The surface this antibody covers on NrdH-redoxin, a small redox protein from Actinomycetes, is assembled from loops, helical turns and parts of strands. It mixes charged side chains with aromatic and aliphatic ones.

Target sequence: MTLIRKPGCHLCDDAGAVVERVCAEVGAAWEERDITQDEELHRTYWEQIPVVLVDGVQHTFWRVDPDRLRRALTG

Starting antibody Fv, heavy and light variable domains: VH: QVQLVQSGSEVKKPGASVTVSCKASGYTFTDGYMHWVRQAPGQGLEWIGWIDIDDGDTNYGQKFEDRVSMTRETSISTAYMELRSLRSDDTAVYYCLTRMIDGEEYEAYWGQGTLVTVSS VL: DIQMTQSPSTLSASVGDRVTITCRASQTIDDYLAWYQQKPGKAPNILIYKASNLANGVPARFSGGGSGTEFTLTISGLQPDDFATYYCQQYYNTTLTFGQGTKVEIK

The predicted pose of the binder on its target:
């Protein structure tokens, strides 16, 4: 699972807290990607951040529903 | 309820500057960007630029880069756009605009507009 | 800057008509396109984002299509409330641009 974000983003912090909690509950690995360090990520996601990818596929953007994320990771 | 409330209309002379304010309420002001867009009488919409409210980073349209400054004051949830060296063709309604996403929804909220008249 | 060109500039139509507005970009913008509706004396309202997604509360008679450089806004079964000016707007990069607008008038 990948969380695409930028530094200093409050919505990204909120999404990160949900992702961390849910991934810990289900035993899923996850990583963060910073759009300020990658021009292609920036072009793709700059106004949509934060973005959650599950197995490389966009699951949601901006806000994360923990139940929906849990189902995506376990189904 | 998200609201963007702008400062009142302005009348300016060529060569002067104007600052339009945009006070935000009903959401976390620092979560997003504030865009500024103008519309001259009888004309279309013209994007001026944006400011990232969190860090104050800005991006201006090429036409405005030398004359515009965008700032914010987070303690009063207010964004500002200053346009300098005014000309008669800067006469327009100036809008602030924020976009926010709440889960599955994409929403755009506009201020009521501020008429700036530059008499030449 | 990416240039956005709309056609037609003005369109006359009747209630119940199907109308299509076209927007062309000077370079590929993939599907990073929004459509706005504006009525006189009012701020614009978003209709469509990401070329084809309806914004919250937008009636199903509005639809968006296209990708790359050619895009359409279609209104199926035009209503009295739909007589307005419509703008496309690209957000492929962080330098945003609007089309010049299409006014939909009552015939």
């Amino acid at each position: 699972m990948t969380l695409i974000r930028k530094p200093g983003c409050h919505l990204c912090d909120d999404a990160g807290a949900v992702v961390e909690r849910v991934c810990a509950e289900v035993g899923a690995a996850w990583e963060e990607r910073d759009i300020t360090q990658d021009e292609e990520l920036h072009r793709t996601y700059w106004e949509q951040i934060p973005v959650v990818l599950v197995d490389g596929v966009q699951h949601t953007f901006w806000r994360v529903d923990p139940d929906r994320l849990r189902r995506a990771l376990t189904g | 309820q998200v609201q963007l409330v702008q400062s009142g209309s302005e009348v300016k002379k060529p060569g002067a500057s104007v600052t339009v304010s945009c006070k935000a309420s009903g959401y976390t002001f620092t979560d997003g960007y504030m865009h500024w867009v103008r519309q001259a009488p009888g004309q279309g919409l013209e994007w001026i630029g944006w400011i990232d409210i969190d860090d104050g980073d800005t991006n201006y349209g090429q036409k405005f880069e030398d004359r515009v400054s965008m700032t914010r004051e987070t303690s009063i949830s207010t964004a500002y756009m200053e346009l300098r060296s005014l000309r008669s063709d800067d006469t327009a309604v100036y809008y602030c605009l924020t976009r926010m996403i709440d889960g599955e929804e994409y929403e755009a909220y506009w201020g009521q507009g501020t008429l700036v008249t530059v008499s030449s | 800057d990416i240039q956005m060109t709309q056609s037609p500039s003005t369109l006359s139509a009747s209630v119940g008509d199907r109308v299509t507005i076209t927007c062309r970009a000077s370079q590929t913008i993939d599907d990073y396109l929004a459509w706005y509706q504006q009525k006189p004396g009012k701020a614009p309202n978003i209709l469509i984002y990401k070329a084809s997604n309806l914004a919250n509360g937008v009636p199903a008679r509005f639809s968006g299509g296209g990708s790359g450089t050619e895009f359409t806004l279609t209104i199926s079964g035009l209503q009295p409330d739909d007589f307005a000016t419509y703008y496309c707007q690209q957000y492929y990069n962080t330098t945003l641009t609007f089309g010049q607008g299409t006014k939909v008038e009552i015939k």

Nothing here was tested at the bench: all structures and binding effects are computed. Numbering runs sequentially along each chain instead of following an antibody scheme. Antibody residues are marked heavy or light, and all others belong to the target. Each mutant is built on and compared with the reference, the best design so far. Initially this is the starting antibody, which the model cannot place on the target with confidence.

## Mutant 1

Q: What do heavy Tyr33→Trp + light Tyr91→Asn + light Thr94→Asp do?

A: Predicted affinity decreases. The mutations enlarge an aromatic in CDR-H1, and remove one and add a charge in CDR-L3. Neither design has a reliable pose, so contacts cannot explain the result.

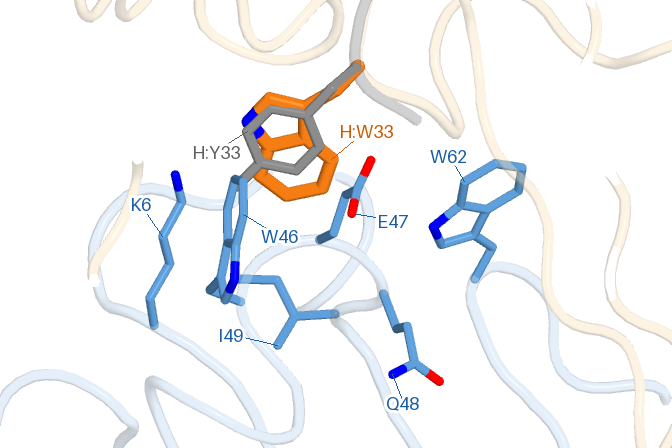
Heavy Tyr33→Trp near target Trp46, Glu47 and Trp62, with the old binder laid onto the new pose; close-ups show old side chains gray, new ones orange and target residues blue. Only one of the repeated predictions is pictured each time, with dashes for its possible hydrogen bonds; a bond that most other predictions lack is treated as absent in the text.

## Mutant 2

Q: How does heavy Tyr33→Trp + heavy Asp57→Glu + light Asn93→Pro fare?

A: It is a poorer predicted binder. The larger ring now comes with a longer acid in CDR-H2 and a backbone-stiffening proline in CDR-L3, but placement remains uncertain.

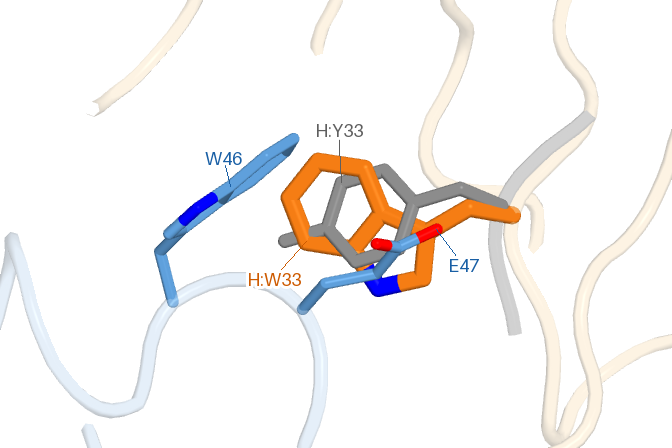
Heavy Tyr33→Trp with target Trp46 and Glu47, the old binder laid onto the new pose.

## Mutant 3

Q: What about heavy Gly32→Asn + heavy Tyr33→Trp + heavy Asp57→Glu?

A: This mutant is expected to be a weaker binder. Replacing glycine restricts the CDR-H1 backbone, though without a trustworthy pose no cause can be assigned.

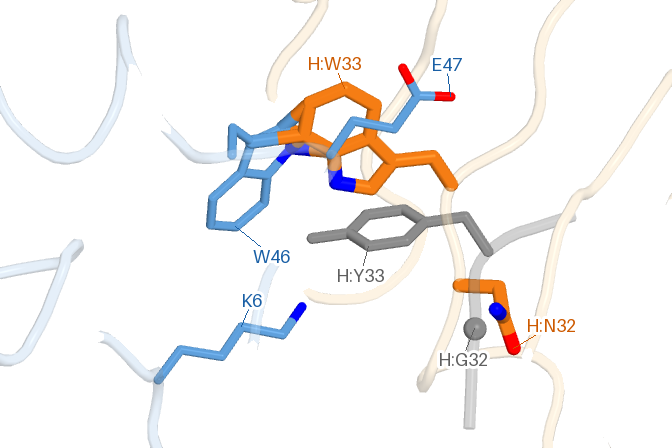
Heavy Gly32→Asn + heavy Tyr33→Trp with target Lys6, Trp46 and Glu47.

## Mutant 4

Q: And heavy Gly32→Asn + heavy Tyr33→Trp by themselves?

A: Predicted affinity again decreases, and the pose stays unresolved. Every mutant so far contains heavy Trp33, but none tests it alone. The starting antibody remains the reference.

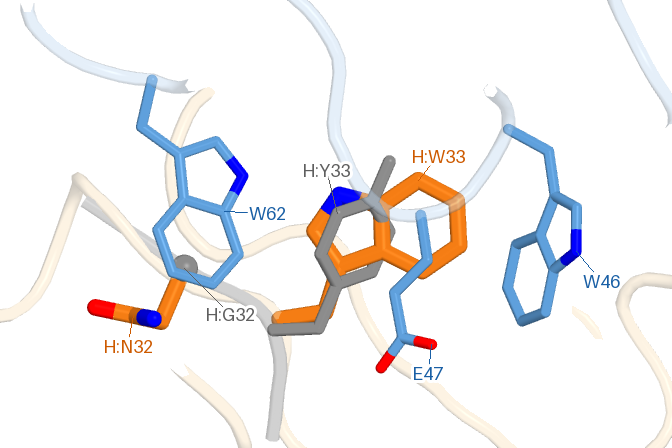
Heavy Gly32→Asn + heavy Tyr33→Trp with target Trp46, Glu47 and Trp62, the old binder laid onto the new pose.

## Mutant 5

Q: What follows from heavy Asp52→His + light Thr94→Asp?

A: Predicted affinity increases greatly, and a credible pose emerges. Heavy His52 in CDR-H2 rests against target Lys6 and hydrogen-bonds to it, while light Asp94 lies against target His42 and Trp46. Histidine offers both a flat face and a hydrogen-bond acceptor, which plausibly suits lysine's long stem and polar tip. The credit cannot be divided between the mutations, and both enter the new reference.

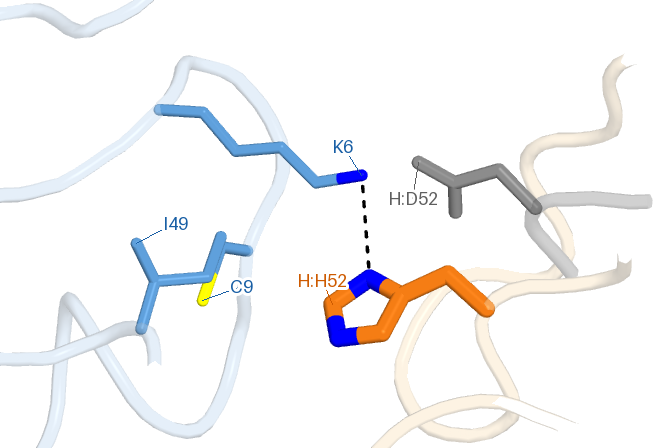
Heavy Asp52→His with target Lys6, Cys9 and Ile49.

## Mutant 6

Q: What is the effect of heavy Tyr33→Trp + heavy Asp57→Glu + light Asp94→Pro?

A: The result is a better predicted binder and becomes the reference. Heavy Tyr33 touches target Trp46 and Glu47 and hydrogen-bonds to the Trp46 backbone. Tryptophan gives up that bond but extends the packing to Ile49 and Trp62, a likely fit for this hydrophobic patch. Heavy Glu57 keeps the salt bridge to target Lys6, and light Pro94 still meets His42 and Trp46.

Elsewhere, heavy Asp31 gains packing with target Arg63, and heavy Asp54 a hydrogen bond to His10, while some contacts with Leu11, Arg43 and Gln48 disappear. Both heavy mutations also occur in mutants 2 and 3, so their value seems to depend on the surrounding sequence.

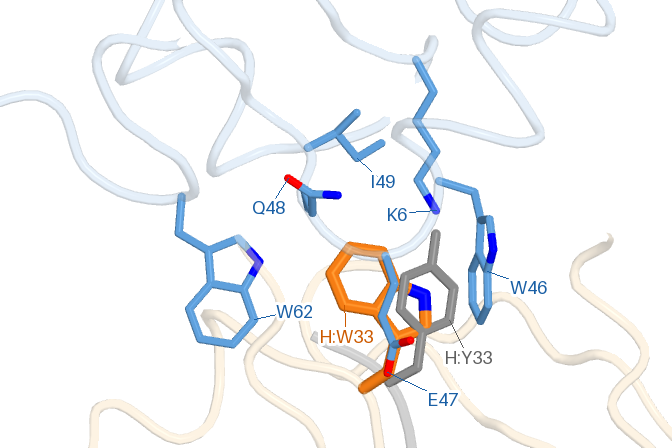
Heavy Tyr33→Trp with target Trp46, Glu47, Ile49 and Trp62.

## Mutant 7

Q: How does heavy Thr30→Tyr + light Asn93→Met compare?

A: Predicted affinity decreases. Heavy Thr30 in CDR-H1 only grazes target Arg63, whereas tyrosine lies against His10 and Leu11 and hydrogen-bonds to His10. Light position 93 skims target Trp46 either way, and heavy Ile101 regains contact with Gln48. These added contacts do not explain the decline: a busier interface need not be a better one.

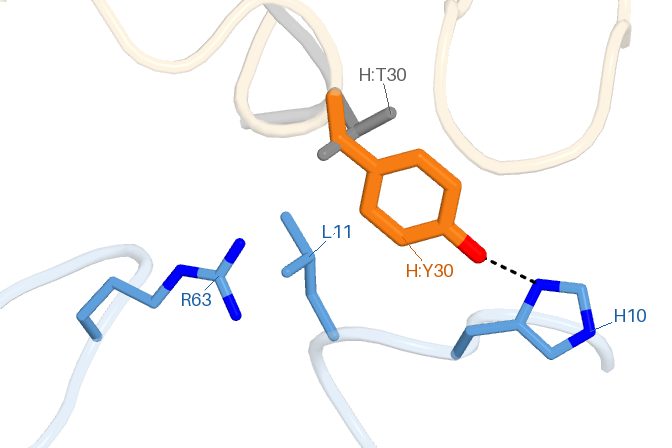
Heavy Thr30→Tyr with target His10, Leu11 and Arg63.

## Mutant 8

Q: What happens with heavy Trp50→Phe + heavy Asp54→Val + heavy Arg99→Tyr?

A: The mutant is expected to be a much weaker binder, and its placement becomes unreliable. In the reference, heavy Trp50 packs against target Trp46, heavy Asp54 hydrogen-bonds to His10 and the backbone of His10 and Leu11, and heavy Arg99 in CDR-H3 forms a salt bridge with Glu47. Phenylalanine offers less surface, valine's side chain cannot hydrogen-bond, and tyrosine lacks positive charge. Any of these could contribute.

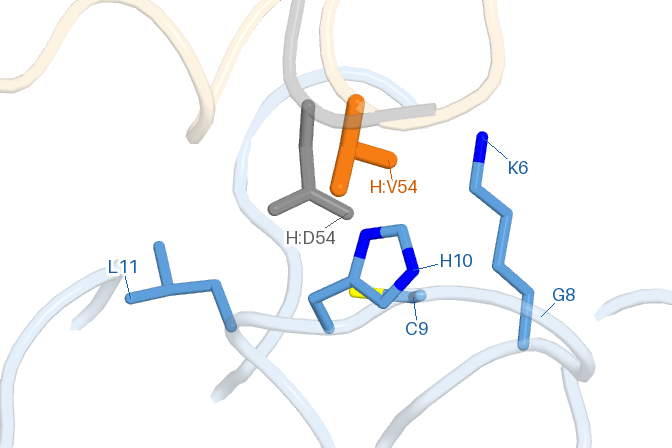
Heavy Asp54→Val with target Cys9, His10 and Leu11, the mutant laid onto the reference pose.

## Mutant 9

Q: What do heavy Arg99→Tyr + light Tyr32→Asn do?

A: Predicted affinity decreases sharply, again leaving no dependable pose. Light Tyr32 in CDR-L1 only brushes target Thr44 in the reference. That makes the lost charge pairing of heavy Arg99 with target Glu47, shared with mutant 8, the likelier cause, although it is not isolated.

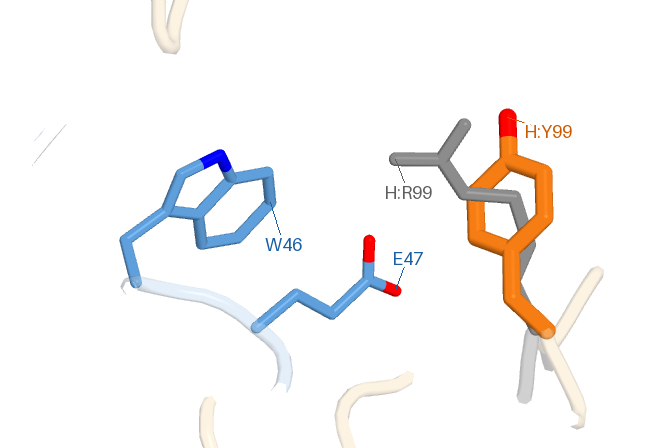
Heavy Arg99→Tyr with target Trp46 and Glu47, the mutant laid onto the reference pose.

## Mutant 10

Q: What does heavy Gly103→Ile do alone?

A: It is expected to be a stronger binder and takes over as the reference. The CDR-H3 glycine has glancing contact with target Gln48 and Gln58, while isoleucine makes no consistent target contact. The contacts therefore do not explain the gain. Perhaps the branched residue restricts the loop to a useful shape.

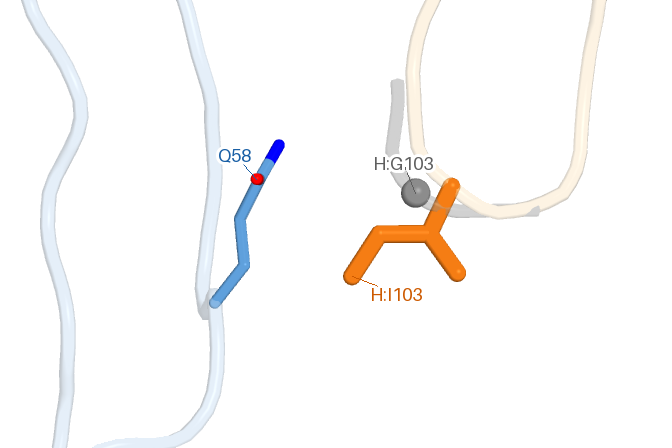
Heavy Gly103→Ile with target Gln58.

## Mutant 11

Q: How does heavy Thr30→Phe + heavy Asp55→Ser + light Asn93→Asp fare?

A: It is a far poorer predicted binder. Heavy Asp55 forms a salt bridge with target Lys6, but neutral serine merely grazes Lys6 and Gly8. Heavy Phe30 reaches target His10, and the backbone of heavy Asp54 loses its hydrogen bond to that residue. Light Asp93 gives up faint contacts with target Arg43 and Trp46, while light Tyr92 gains a hydrogen bond to Arg43. The missing salt bridge is one suspect. Another is the ring at heavy position 30, since mutant 7 also declines with one there.

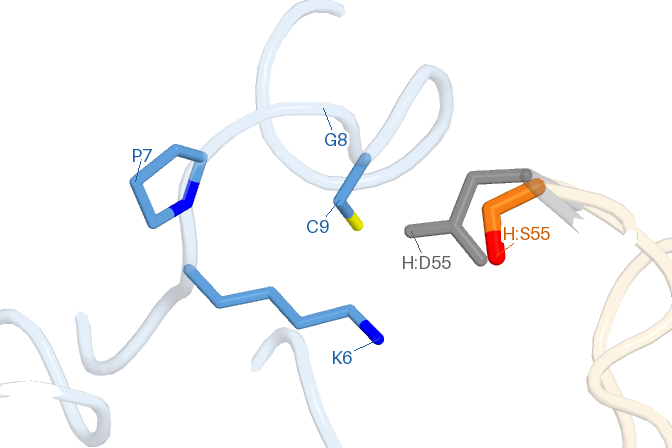
Heavy Asp55→Ser with target Lys6 and Gly8.

## Mutant 12

Q: What is the effect of heavy His35→Lys?

A: Predicted affinity decreases steeply. Heavy His35 in CDR-H1 hydrogen-bonds to target Glu47. Lysine forms a salt bridge instead, but heavy Arg99 loses its own to the same glutamate. Packing against target Phe61 also shifts from heavy Asp102 to heavy Ile103. The two positive side chains probably compete, so Glu47 seems better served by arginine and a neutral partner.

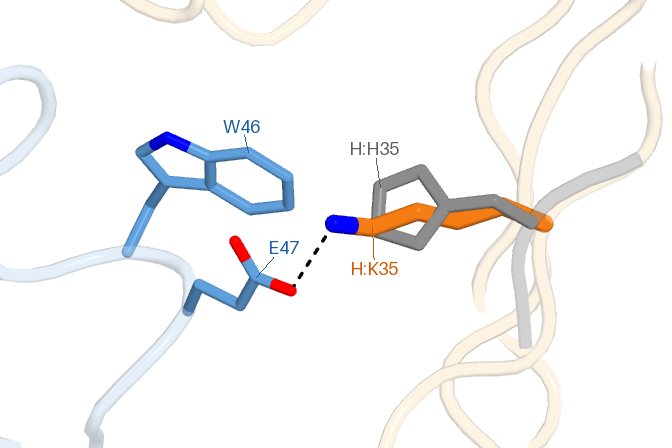
Heavy His35→Lys with target Trp46 and Glu47.

## Mutant 13

Q: What about heavy Asp31→Asn + heavy Trp33→Pro + heavy Asp54→Gly?

A: A much weaker binder is expected, with no settled pose. Asparagine removes the charge that pairs heavy Asp31 with target Arg63. Proline removes the ring spanning target Trp46, Glu47, Ile49 and Trp62, and glycine removes the carboxylate that bonds to His10 and Leu11. Their separate costs are unknown.

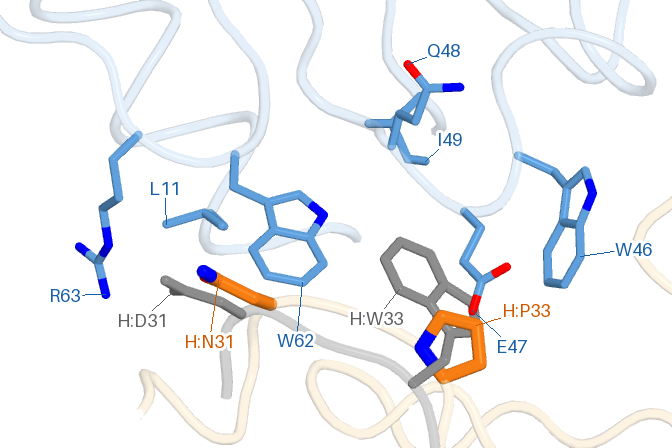
Heavy Asp31→Asn + heavy Trp33→Pro with target Trp46, Trp62 and Arg63, the mutant laid onto the reference pose.

## Mutant 14

Q: What does light Leu96→Ile do?

A: This gives a poorer predicted binder. Both isomers sit in CDR-L3 at the fringe of target Trp46, so the contacts offer no explanation. Branching closer to the backbone may disturb packing within the antibody.

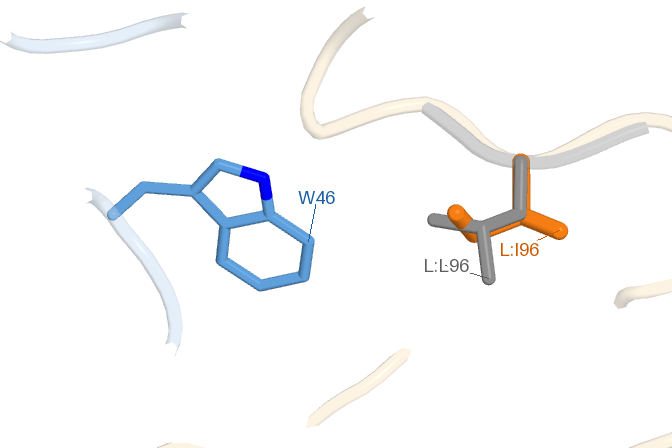
Light Leu96→Ile with target Trp46.

## Mutant 15

Q: What follows from heavy Asp31→Ser + heavy Asp102→Ser + light Tyr92→Pro?

A: Predicted affinity decreases greatly. Heavy Ser31 keeps the packing and backbone hydrogen bond to target Trp62, but loses Leu11 and the Arg63 salt bridge. Heavy Ser102 still meets target Phe61. Light Tyr92 packs against target Arg43 and bonds to it through its backbone, whereas proline's backbone bonds to Trp46. A new salt bridge from light Asp30 to target Arg43 apparently cannot offset the losses.

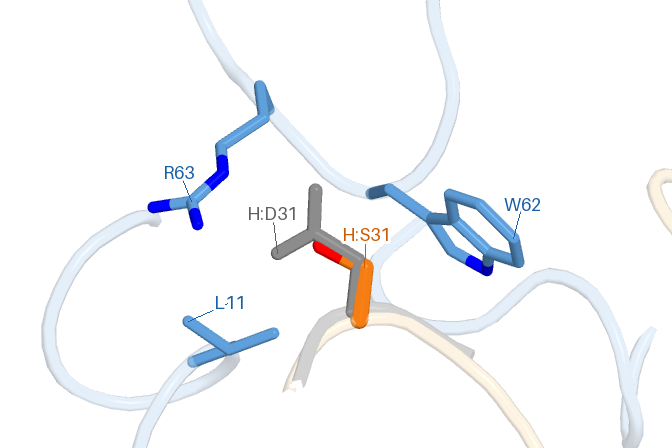
Heavy Asp31→Ser with target Leu11, Trp62 and Arg63.

## Mutant 16

Q: How does light Tyr92→Phe compare?

A: It is expected to be a weaker binder. The ring still lies against target Arg43, but the hydrogen bond from the antibody backbone disappears. Since only a side-chain hydroxyl is removed, the effect is presumably indirect, through a shift in the ring or loop.

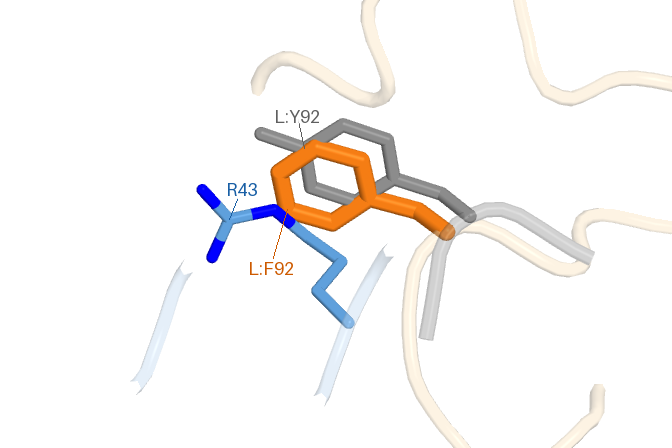
Light Tyr92→Phe with target Arg43.

## Mutant 17

Q: What happens with heavy Glu57→Asp?

A: Predicted affinity decreases. Both acids form a salt bridge with target Lys6, so the contacts alone do not distinguish them. Glutamate's extra methylene may allow better geometry. This isolated reversal supports glutamate having contributed to the gain in mutant 6.

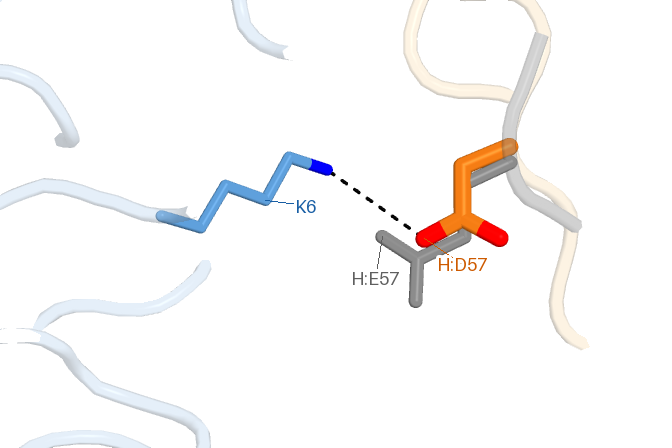
Heavy Glu57→Asp with target Lys6.

## The resulting design

Mutant 10 is the best overall, a far better predicted binder than the start, with a moderately confident interface. It carries heavy Tyr33→Trp + heavy Asp52→His + heavy Asp57→Glu + heavy Gly103→Ile + light Thr94→Pro.

Final sequence: VH: QVQLVQSGSEVKKPGASVTVSCKASGYTFTDGWMHWVRQAPGQGLEWIGWIHIDDGETNYGQKFEDRVSMTRETSISTAYMELRSLRSDDTAVYYCLTRMIDIEEYEAYWGQGTLVTVSS VL: DIQMTQSPSTLSASVGDRVTITCRASQTIDDYLAWYQQKPGKAPNILIYKASNLANGVPARFSGGGSGTEFTLTISGLQPDDFATYYCQQYYNPTLTFGQGTKVEIK

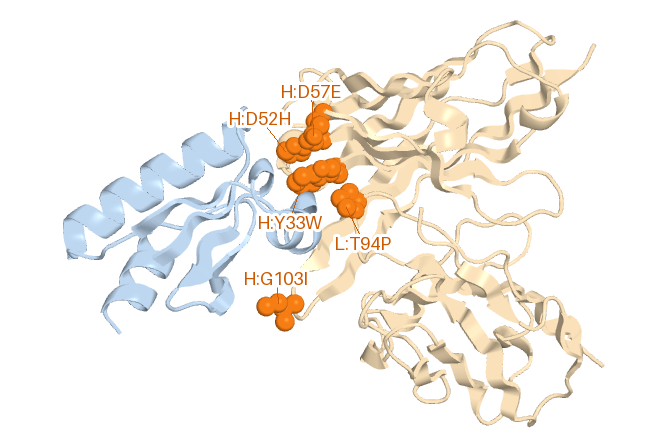
The whole final complex, with the target pale blue, the antibody pale orange and side chains that differ from the start as orange spheres.

## What this target wants

The predictions favor precisely placed charges around an aromatic center. Target Lys6 takes histidine at heavy 52, aspartate at heavy 55 and glutamate at heavy 57. Target Glu47 takes heavy Arg99 with heavy His35 alongside. Heavy Asp31 answers target Arg63, and heavy Asp54 bonds to the His10 and Leu11 segment.

Heavy Trp33 covers the target's Trp46, Ile49 and Trp62 patch, flanked by heavy Trp50, heavy Met100 and light Pro94. Light Tyr92 meets target Arg43, and heavy Asp102 meets Phe61. Isoleucine is favored over glycine at heavy 103 despite making no lasting contact.

The predictions argue against lysine at heavy 35 and against even conservative swaps of heavy Glu57, light Tyr92 or light Leu96. On the less direct evidence of combined mutations, they also disfavor neutralizing heavy Asp31, Asp54, Asp55 or Arg99, and placing an aromatic ring at heavy 30.